Target: a YbaK/aminoacyl-tRNA synthetase-associated domain-containing protein from the Bacteroidota/Chlorobiota group.

Target sequence: MPISEKLQKLLQEEKVKYEILPHPKAYTAQEVAHSLHTSGKQCAKAVIITVDGKYHMAVIPAHHKVNLQKIKDILKAIDIKLAKEDDLRTLFPDSELGAEPAMGNLYNMPVLIAWQLAEKEEIIFNAGSHTECIKMNYKDYEKITKPIVGDISDIPL

Starting antibody Fv, numbered sequentially along each chain: VH: EVQLVQSGAEVKKPGESLKISCKGSGYSFGYDMIGWVRQMPGEGLEWLGIIFIGNGYTKYSPSFQGQVTISVDKSINTAYLHWSSLKASDTAMYFCARMEIISSSFGGYYYAFDPWGQGTLVTVSS VL: EIQMTQSPSTLSASVGDRVTITCRASQSIDDDVAWYQQKPGKAPKLLIYKTSTLQSGVPSRFSASGSGTEFTLTISGLQPDDFATYYCQQGHTLIMAFGQGTKVEIK

The two are predicted to dock like this:
């Protein structure tokens, strides 16, 4: 089953209002940011990490960089690492690289979410491809994914 | 070694303003969340809301939104609970507590409170 | 919002009794429950998290179980120090809630 169908089925079973947003297949971050900027919406991305050998999903603003030390302190972890590209291909076989859906519950991964996203009314993230996004109410996203809210990212220079 | 020390008991009249404090020690600046919990005389515990010490992000219980303000002075690791105009119904014991993140048996995490401040008794009467 | 309904509100018991306190969640919350003990004039004290894991220094006569929507705290062989009020708390979401409390009184 394609990932966008799995995601839509989940949202329909949860009786959640959502919107599928097509956006241009973009090869530059500038083109993607322009599309979302004109709508006034803050995009999220999923960053896969290992915390003491277990995969976790850090959901952060697309223009931020994940801060592993902050997450380590929040979770009182011993060892924390970014997941490798080969791991991502195994964990997300139905997604384009870098377009992994920010729905850790579909992959049995605990979710941490940046406080900047948790304060918004809506959340937007890729639906397995660089040409489709899902938009939904943040309250519904929180109900489904049950994230830990934290200070987990930085604005890069 | 994490400790939360609250400001002393207050006796106030309706209509007065009040700010009570919760000062933390023994924890990293910017990483902790502090929760506020109310206990009315002879009653149970009620969660009021939380604040991130490092950035001031707040989340209120829907039942208490607009009734109090939670704030922080991160330079002194202190969270506050503030009323602009007290009512007699604000008479209660108020606790602060650090939110602790705990591993679930189901592979996720959830929130609990440990440690707690000693409490601040607020009495509002004419 | 996830509500926690706790019963009974008051429980009278004697030293040595086995007592059981029940907490029910308005929706499934896995095992994301913590239990607290509060004595008069004191702050609450965390007893049990993950529905079954005791905090350091908590006597083994305290136990808890449950998942989904039903959770219990059991005190086997009640002692004088155990007369207090007990609260369950869901921490499944950032919008947290306590049960209304169970006062355990001496008979």
């Amino acid at each position: 089953m394609p990932i966008s169908e799995k995601l839509q089925k989940l949202l329909q079973e949860e009786k959640v209002k959502y919107e599928i947003l097509p956006h241009p297949k973009a090869y530059t971050a500038q083109e993607v940011a322009h599309s979302l900027h004109t709508s006034g919406k803050q995009c999220a991305k999923a960053v896969i990490i290992t915390v003491d050998g277990k995969y976790h999903m850090a959901v952060i603003p697309a223009h931020h960089k994940v801060n592993l030390q902050k997450i380590k302190d929040i979770l009182k972890a011993i060892d924390i690492k970014l997941a490798k590209e080969d791991d991502l291909r195994t964990l997300f076989p139905d997604s384009e690289l870098g377009a992994e859906p920010a729905m850790g519950n579909l992959y049995n991964m605990p979710v941490l979410i940046a406080w900047q996203l948790a304060e918004k009314e809506e959340i937007i993230f890729n639906a397995g491809s660089h040409t489709e996004c899902i938009k939904m109410n943040y309250k519904d996203y929180e109900k489904i994914t049950k994230p830990i809210v934290g200070d987990i990212s930085d604005i890069p220079l | 070694e994490v400790q939360l020390v609250q400001s002393g008991a207050e006796v106030k009249k309706p209509g007065e303003s009040l700010k009570i404090s919760c000062k933390g020690s023994g924890y990293s600046f910017g990483y902790d969340m502090i929760g506020w919990v109310r206990q009315m005389p002879g009653e149970g515990l009620e969660w009021l809301g939380i604040i991130f010490i490092g950035n001031g992000y707040t989340k209120y219980s829907p039942s208490f939104q607009g009734q109090v303000t939670i704030s922080v002075d991160k330079s002194i690791n202190t969270a506050y609970l503030h009323w602009s105009s007290l009512k007699a119904s604000d008479t209660a014991m108020y606790f602060c507590a650090r939110m602790e993140i705990i591993s679930s048996s189901f592979g996720g995490y959830y929130y609990a409170f440990d440690p707690w401040g000693q409490g601040t008794l607020v009495t509002v009467s004419s | 919002e996830i509500q926690m309904t706790q019963s009974p509100s008051t429980l009278s018991a004697s030293v040595g009794d086995r007592v059981t306190i029940t907490c029910r969640a308005s929706q499934s919350i896995d095992d994301d429950v913590a239990w607290y003990q509060q004595k008069p004039g004191k702050a609450p004290k965390l007893l049990i998290y993950k529905t079954s894991t005791l905090q350091s220094g908590v006597p083994s006569r305290f136990s808890a179980s449950g998942s989904g929507t039903e959770f219990t705290l059991t005190i086997s062989g009640l002692q004088p120090d155990d007369f207090a009020t007990y609260y369950c708390q869901q921490g499944h979401t950032l919008i947290m809630a306590f049960g209304q409390g169970t006062k355990v009184e001496i008979k």

Every structure and outcome here is a model's prediction, untested by experiment.

## Trial 1

Problem: Heavy-chain Tyr31 contacts target Lys70 and Asp73, heavy-chain Tyr57 meets target Trp115 and Glu119, and heavy-chain Ile101 meets target Ile148. Is Tyr31→Asn with Tyr57→Leu and Ile101→Tyr a predicted gain, a loss, or neutral for binding?

Solution: A large loss. The variant cannot be placed reliably on the target, and no single replacement can be blamed.

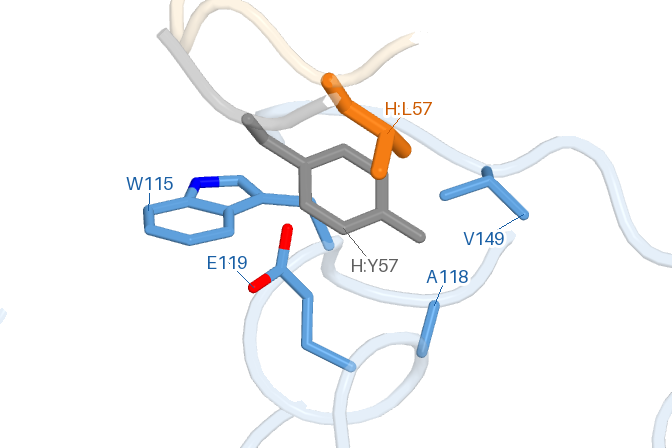
Heavy-chain Tyr57→Leu near target Trp115 and Glu119, with the old side chain gray, the new one orange and target residues blue. These views use one predicted model apiece and draw its polar contacts as dashes; the text counts only contacts that most of the models share.

## Trial 2

Problem: What is the predicted net effect of heavy-chain Tyr31→Asn alone, in CDR-H1 against target Lys70 and Asp73?

Solution: A gain in binding, and this becomes the working design. Asn31 only grazes target Lys70, Asp73 and Asp151, so contacts do not explain the gain. A small polar amide may suit these charged neighbors better than a ring.

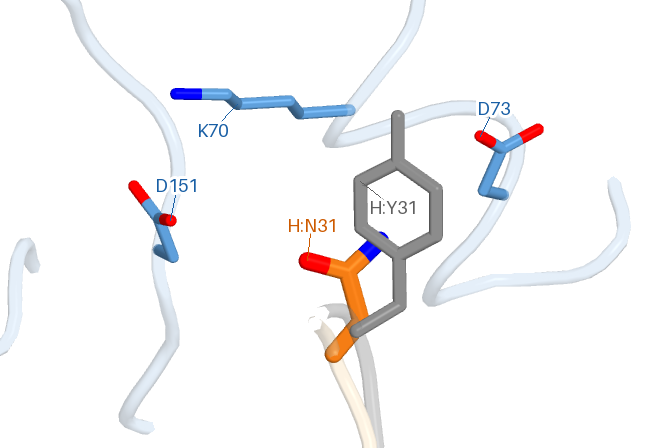
Heavy-chain Tyr31→Asn near target Lys70, Asp73 and Asp151.

## Trial 3

Problem: Heavy-chain Tyr109, in CDR-H3, hydrogen-bonds to target His56 and nestles against it, Leu75, Pro110 and Ile148. Does Tyr109→Phe, with heavy-chain Tyr57→Ser (against target Trp115, Ala118 and Glu119) and Ile101→Leu (against target Ile148), weaken predicted binding?

Solution: Yes, greatly, and no dependable pose emerges. Losing the Tyr109 hydroxyl, the Tyr57 ring or both could be responsible.

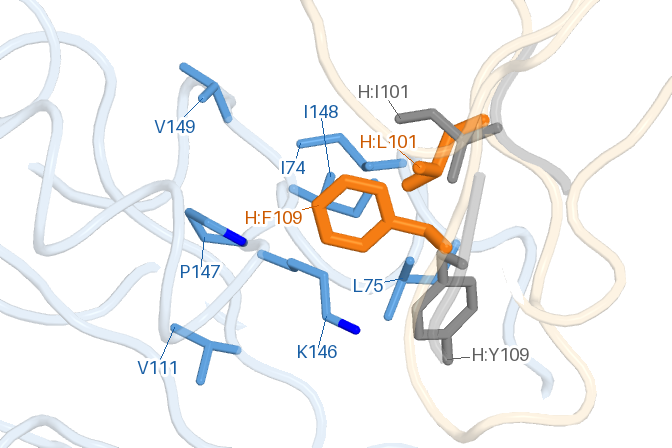
Heavy-chain Tyr109→Phe and Ile101→Leu, overlaid on the earlier pose near target Leu75 and Ile148.

## Trial 4

Problem: Heavy-chain Met33 brushes target Val149, heavy-chain Gly107 brushes target Pro110, and heavy-chain Tyr109 bonds to target His56. Should the combination Met33→Lys, Gly107→Ile and Tyr109→Val be avoided?

Solution: Yes, predicted binding drops sharply and the pose is uncertain. Valine cannot supply tyrosine's reach or hydrogen bond, though the other replacements may also hurt.

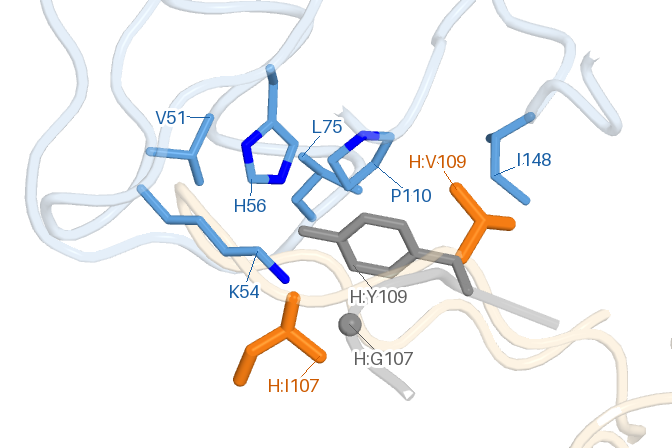
Heavy-chain Tyr109→Val and Gly107→Ile, overlaid on the earlier pose near target His56 and Pro110.

## Trial 5

Problem: Heavy-chain Tyr111 lies against target Ile148 and hydrogen-bonds to the target's Val149 backbone. Is Tyr111→Ala, with heavy-chain Asn31→Ala (grazing target Lys70, Asp73 and Asp151) and Gly107→Leu (grazing target Pro110), a predicted gain, a loss, or neutral?

Solution: A large loss, with no trustworthy placement. Removing a ring or restricting a flexible glycine position might each disturb CDR-H3.

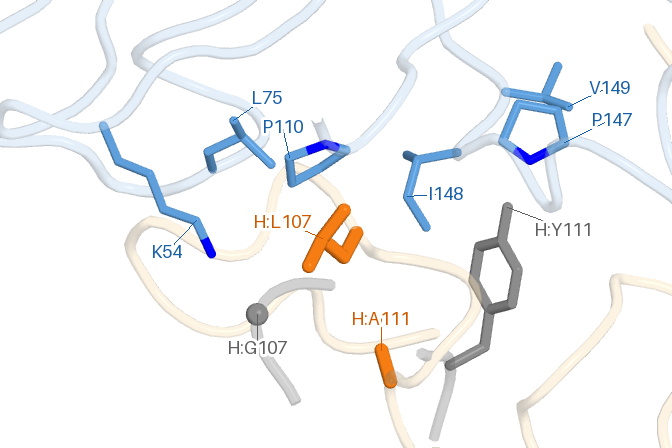
Heavy-chain Gly107→Leu and Tyr111→Ala, overlaid on the earlier pose near target Pro110, Ile148 and Val149.

## Trial 6

Problem: Heavy-chain Phe52 covers target Val149 and Gly150, heavy-chain Ile101 meets target Ile148, and light-chain Gly91 makes no lasting contact. What is the predicted net effect of Phe52→Leu, Ile101→Leu and Gly91→Phe?

Solution: A large loss in binding, without a settled pose. A ring replacing glycine might crowd neighboring loops, but that change is not isolated.

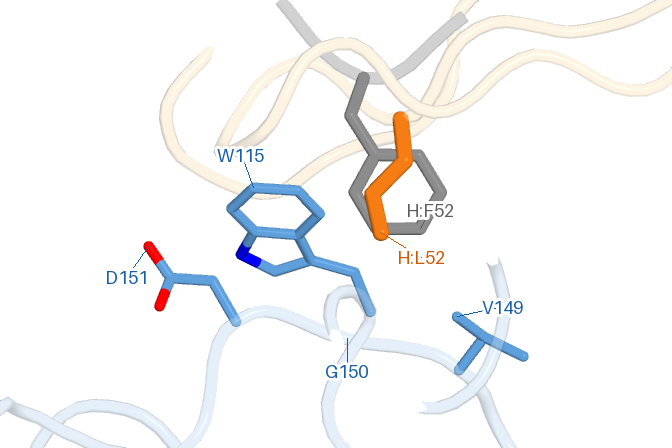
Heavy-chain Phe52→Leu, overlaid on the earlier pose near target Trp115, Val149 and Gly150.

## Trial 7

Problem: Heavy-chain Phe52, Asn55 and Tyr109 contact target Val149, Trp115 and His56, respectively. Do Phe52→Gly, Asn55→Asp and Tyr109→Gly make a weaker predicted binder?

Solution: Yes, far weaker, with no reliable placement. The glycines strip away aromatic surface, a plausible cause, although the added charge could contribute.

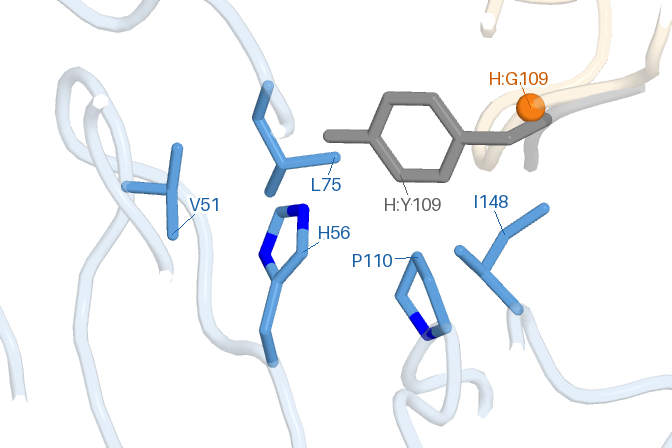
Heavy-chain Tyr109→Gly, overlaid on the earlier pose near target His56, Leu75, Pro110 and Ile148.

## Trial 8

Problem: Heavy-chain Tyr57, Ile101 and Gly107 touch target Trp115, Ile148 and, faintly, Pro110, respectively. Should the combination Tyr57→Lys, Ile101→Tyr and Gly107→Ser be avoided?

Solution: Yes, predicted binding falls steeply and the pose is unresolved. Lysine could in principle pair with target Glu119, but nothing here shows such a benefit.

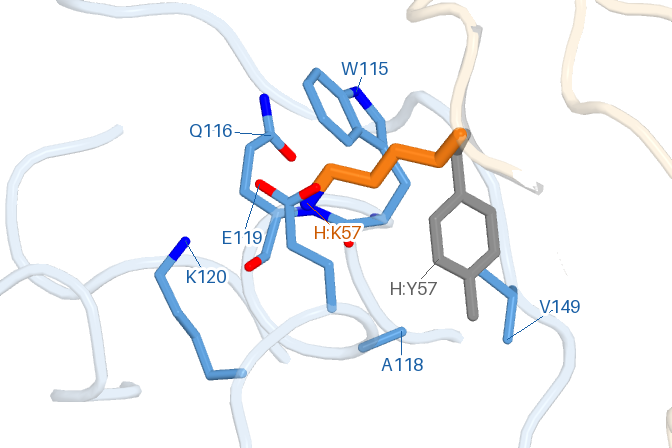
Heavy-chain Tyr57→Lys, overlaid on the earlier pose near target Trp115, Ala118 and Glu119.

## Trial 9

Problem: Heavy-chain Met33 just reaches Val149 on a target strand. Is Met33→Trp a predicted gain, a loss, or neutral?

Solution: Roughly neutral, so the working design stays. Trp33 presses against target Val149 and hydrogen-bonds to its backbone, while heavy-chain Asn31 engages target Ile74 and Asp151. However, heavy-chain Phe52, Tyr57 and Tyr111 lose packing against target Val149, Trp115 and Ile148, respectively. The changes appear to cancel.

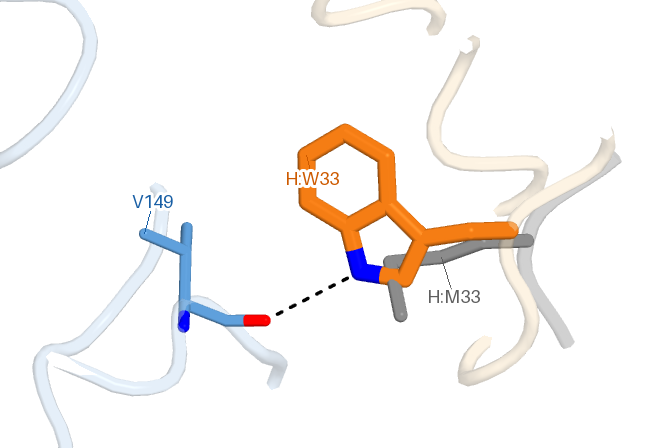
Heavy-chain Met33→Trp beside target Val149.

## Trial 10

Problem: Heavy-chain Tyr111 contacts target Ile148 and the target's Val149 backbone. What is the predicted net effect of Tyr111→Arg?

Solution: A large loss in binding, leaving no credible pose. A positive charge probably fits poorly between this hydrophobic strand and the nearby target Lys146.

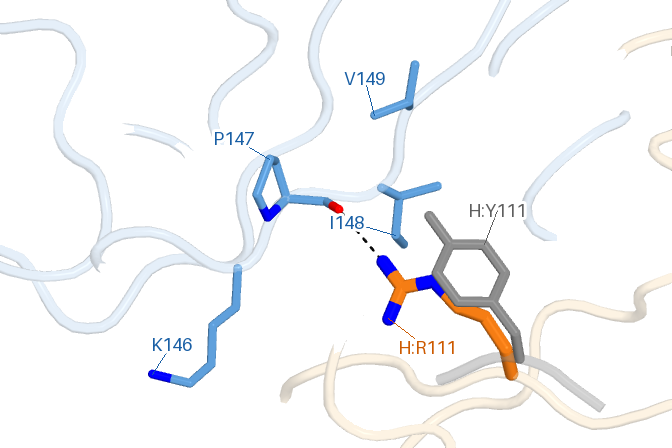
Heavy-chain Tyr111→Arg near target Lys146, Ile148 and Val149.

## Trial 11

Problem: Heavy-chain Met33 lightly touches target Val149. Does Met33→Ile weaken predicted binding?

Solution: No, it is about unchanged, and Met33 stays. Isoleucine makes the same faint contact, suggesting that a similar hydrophobic side chain serves equally well.

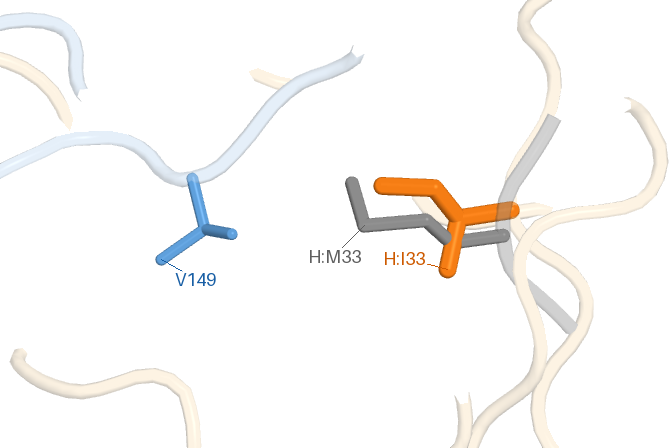
Heavy-chain Met33→Ile beside target Val149.

## Trial 12

Problem: Heavy-chain Gly108, in CDR-H3, skims Pro110 in a target loop. Should Gly108→Leu be avoided?

Solution: Yes, predicted binding drops. Yet Leu108 rests against target Pro110, and heavy-chain Asn31 gains contact with target Ile74. Added contacts do not explain a loss; perhaps the loop needs glycine's backbone freedom.

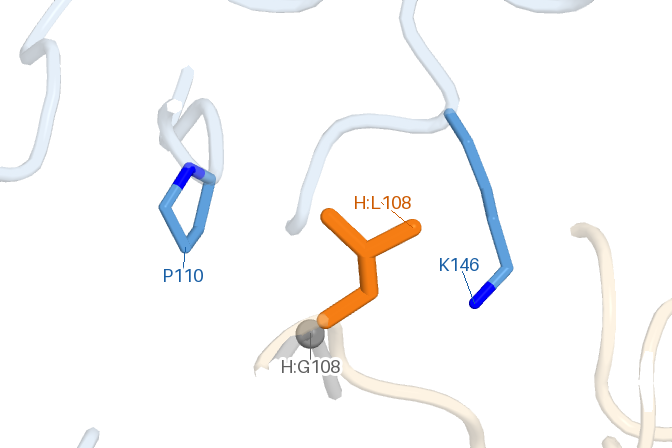
Heavy-chain Gly108→Leu near target Pro110 and Lys146.

## Trial 13

Problem: Heavy-chain Tyr57, in CDR-H2, lies along the target's helical Trp115, Ala118 and Glu119. Is Tyr57→His a predicted gain, a loss, or neutral?

Solution: A loss. His57 keeps no persistent target contact, although heavy-chain Asn31 reaches target Ile74. The smaller, more polar ring probably cannot cover this patch.

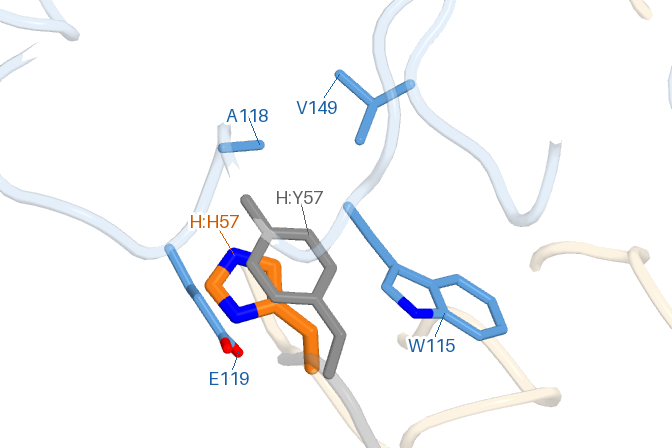
Heavy-chain Tyr57→His near target Trp115, Ala118 and Glu119.

## Trial 14

Problem: Heavy-chain Met33 grazes target Val149. What is the predicted net effect of Met33→Gly?

Solution: A loss in binding. Gly33 makes no stable target contact, while heavy-chain Tyr57 now touches target Val149. Since isoleucine and tryptophan are tolerated, hydrophobic bulk here may support the surrounding loops.

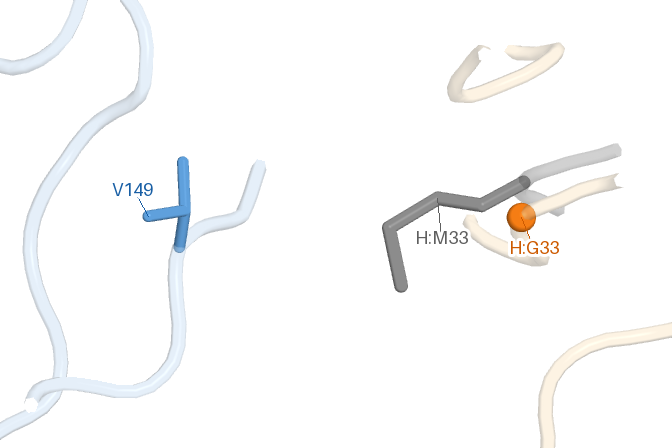
Heavy-chain Met33→Gly beside target Val149.

## Trial 15

Problem: Does heavy-chain Tyr57→Asp, at the contact with target Trp115, Ala118 and Glu119, weaken predicted binding?

Solution: Yes, severely, and the antibody has no convincing placement. Like histidine, aspartate gives up tyrosine's broad surface, and it may also repel target Glu119.

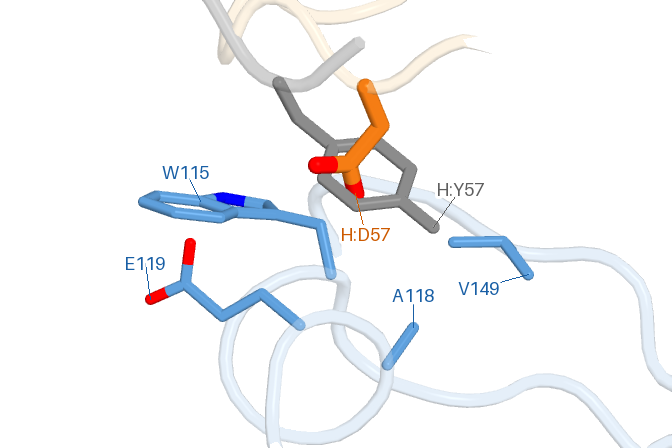
Heavy-chain Tyr57→Asp near target Trp115, Ala118 and Glu119.

## Trial 16

Problem: Heavy-chain Phe52 covers target Val149 and Gly150, heavy-chain Ile101 meets target Ile148, and heavy-chain Ser105 has no regular contact. Should the combination Phe52→Leu, Ile101→Leu and Ser105→Ala be avoided?

Solution: No, it greatly boosts predicted binding and becomes the working design. Leu52 contacts target Trp115 and Gly150, Leu101 keeps target Ile148, and Ala105 still makes no lasting contact. Heavy-chain Asn31 gains packing against target Ile74 and Asp151, plus a hydrogen bond to the latter's backbone. Heavy-chain Tyr111 loses its hold on target Ile148 and Val149.

The leucines may let the loops sit better, but no replacement earns individual credit. Both also appear in trial 6, suggesting that light-chain Gly91→Phe hurts there, that Ser105→Ala helps here, or both.

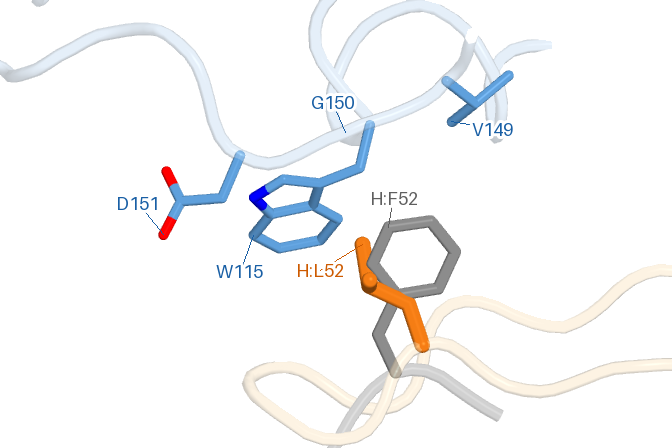
Heavy-chain Phe52→Leu near target Trp115, Val149 and Gly150.

## Trial 17

Problem: Heavy-chain Lys59 forms a salt bridge with target Glu142, heavy-chain Gly107 brushes target Pro110, and heavy-chain Tyr109 bonds to target His56. Is Lys59→Tyr with Gly107→Val and Tyr109→Leu a predicted gain, a loss, or neutral?

Solution: A large loss, with the pose in doubt. The new side chains can form neither that salt bridge nor that hydrogen bond, though their separate costs are unknown.

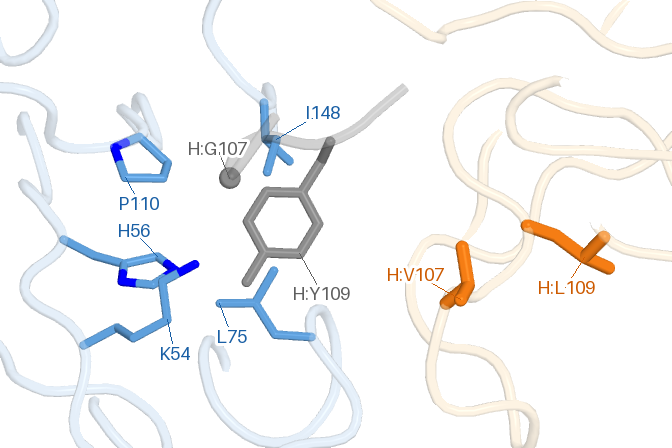
Heavy-chain Tyr109→Leu and Gly107→Val, overlaid on the earlier pose near target His56 and Pro110.

## What the target wants

The best design comes from trial 16 and carries heavy-chain Tyr31→Asn, Phe52→Leu, Ile101→Leu and Ser105→Ala. It is predicted to bind far better than the start, with a confidently modelled interface.

Final sequence: VH: EVQLVQSGAEVKKPGESLKISCKGSGYSFGNDMIGWVRQMPGEGLEWLGIILIGNGYTKYSPSFQGQVTISVDKSINTAYLHWSSLKASDTAMYFCARMELISSAFGGYYYAFDPWGQGTLVTVSS VL: EIQMTQSPSTLSASVGDRVTITCRASQSIDDDVAWYQQKPGKAPKLLIYKTSTLQSGVPSRFSASGSGTEFTLTISGLQPDDFATYYCQQGHTLIMAFGQGTKVEIK

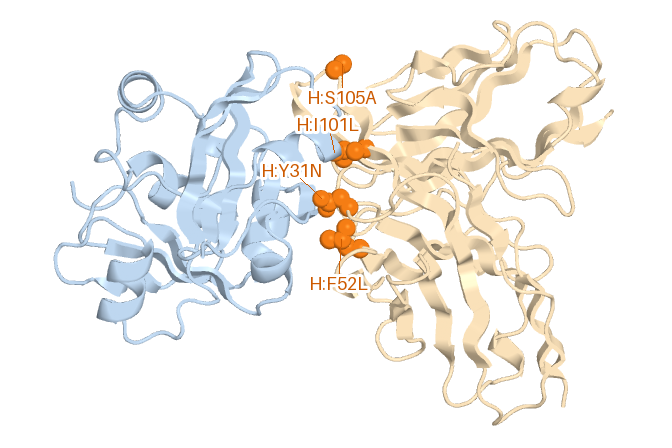
The final complex, with the target pale blue, the binder pale orange and the changed side chains as orange spheres.

The predictions favor hydrophobic cover for the target strand from Ile148 to Gly150, supplied by heavy-chain Met33, Leu52 and Leu101 and light-chain Leu94. They favor tyrosine at heavy-chain 57, against the target's Trp115 helix, and a small polar asparagine at heavy-chain 31, beside target Asp151.

Heavy-chain Tyr109, bonded to target His56 among hydrophobic residues, also looks worth keeping. Every variant replacing it fares far worse, though always with other replacements present. Around this core, heavy-chain Asn55 touches target Trp115, heavy-chain Lys59 pairs with target Glu142, and light-chain His92 and Thr93 meet target Lys146.

In the heavy chain, the predictions discourage histidine or aspartate at 57, arginine at 111, glycine at 33 and leucine at 108. Replacing heavy-chain Gly107 or light-chain Gly91 is suspect, but only from combinations. Extra contact alone does not assure better predicted binding.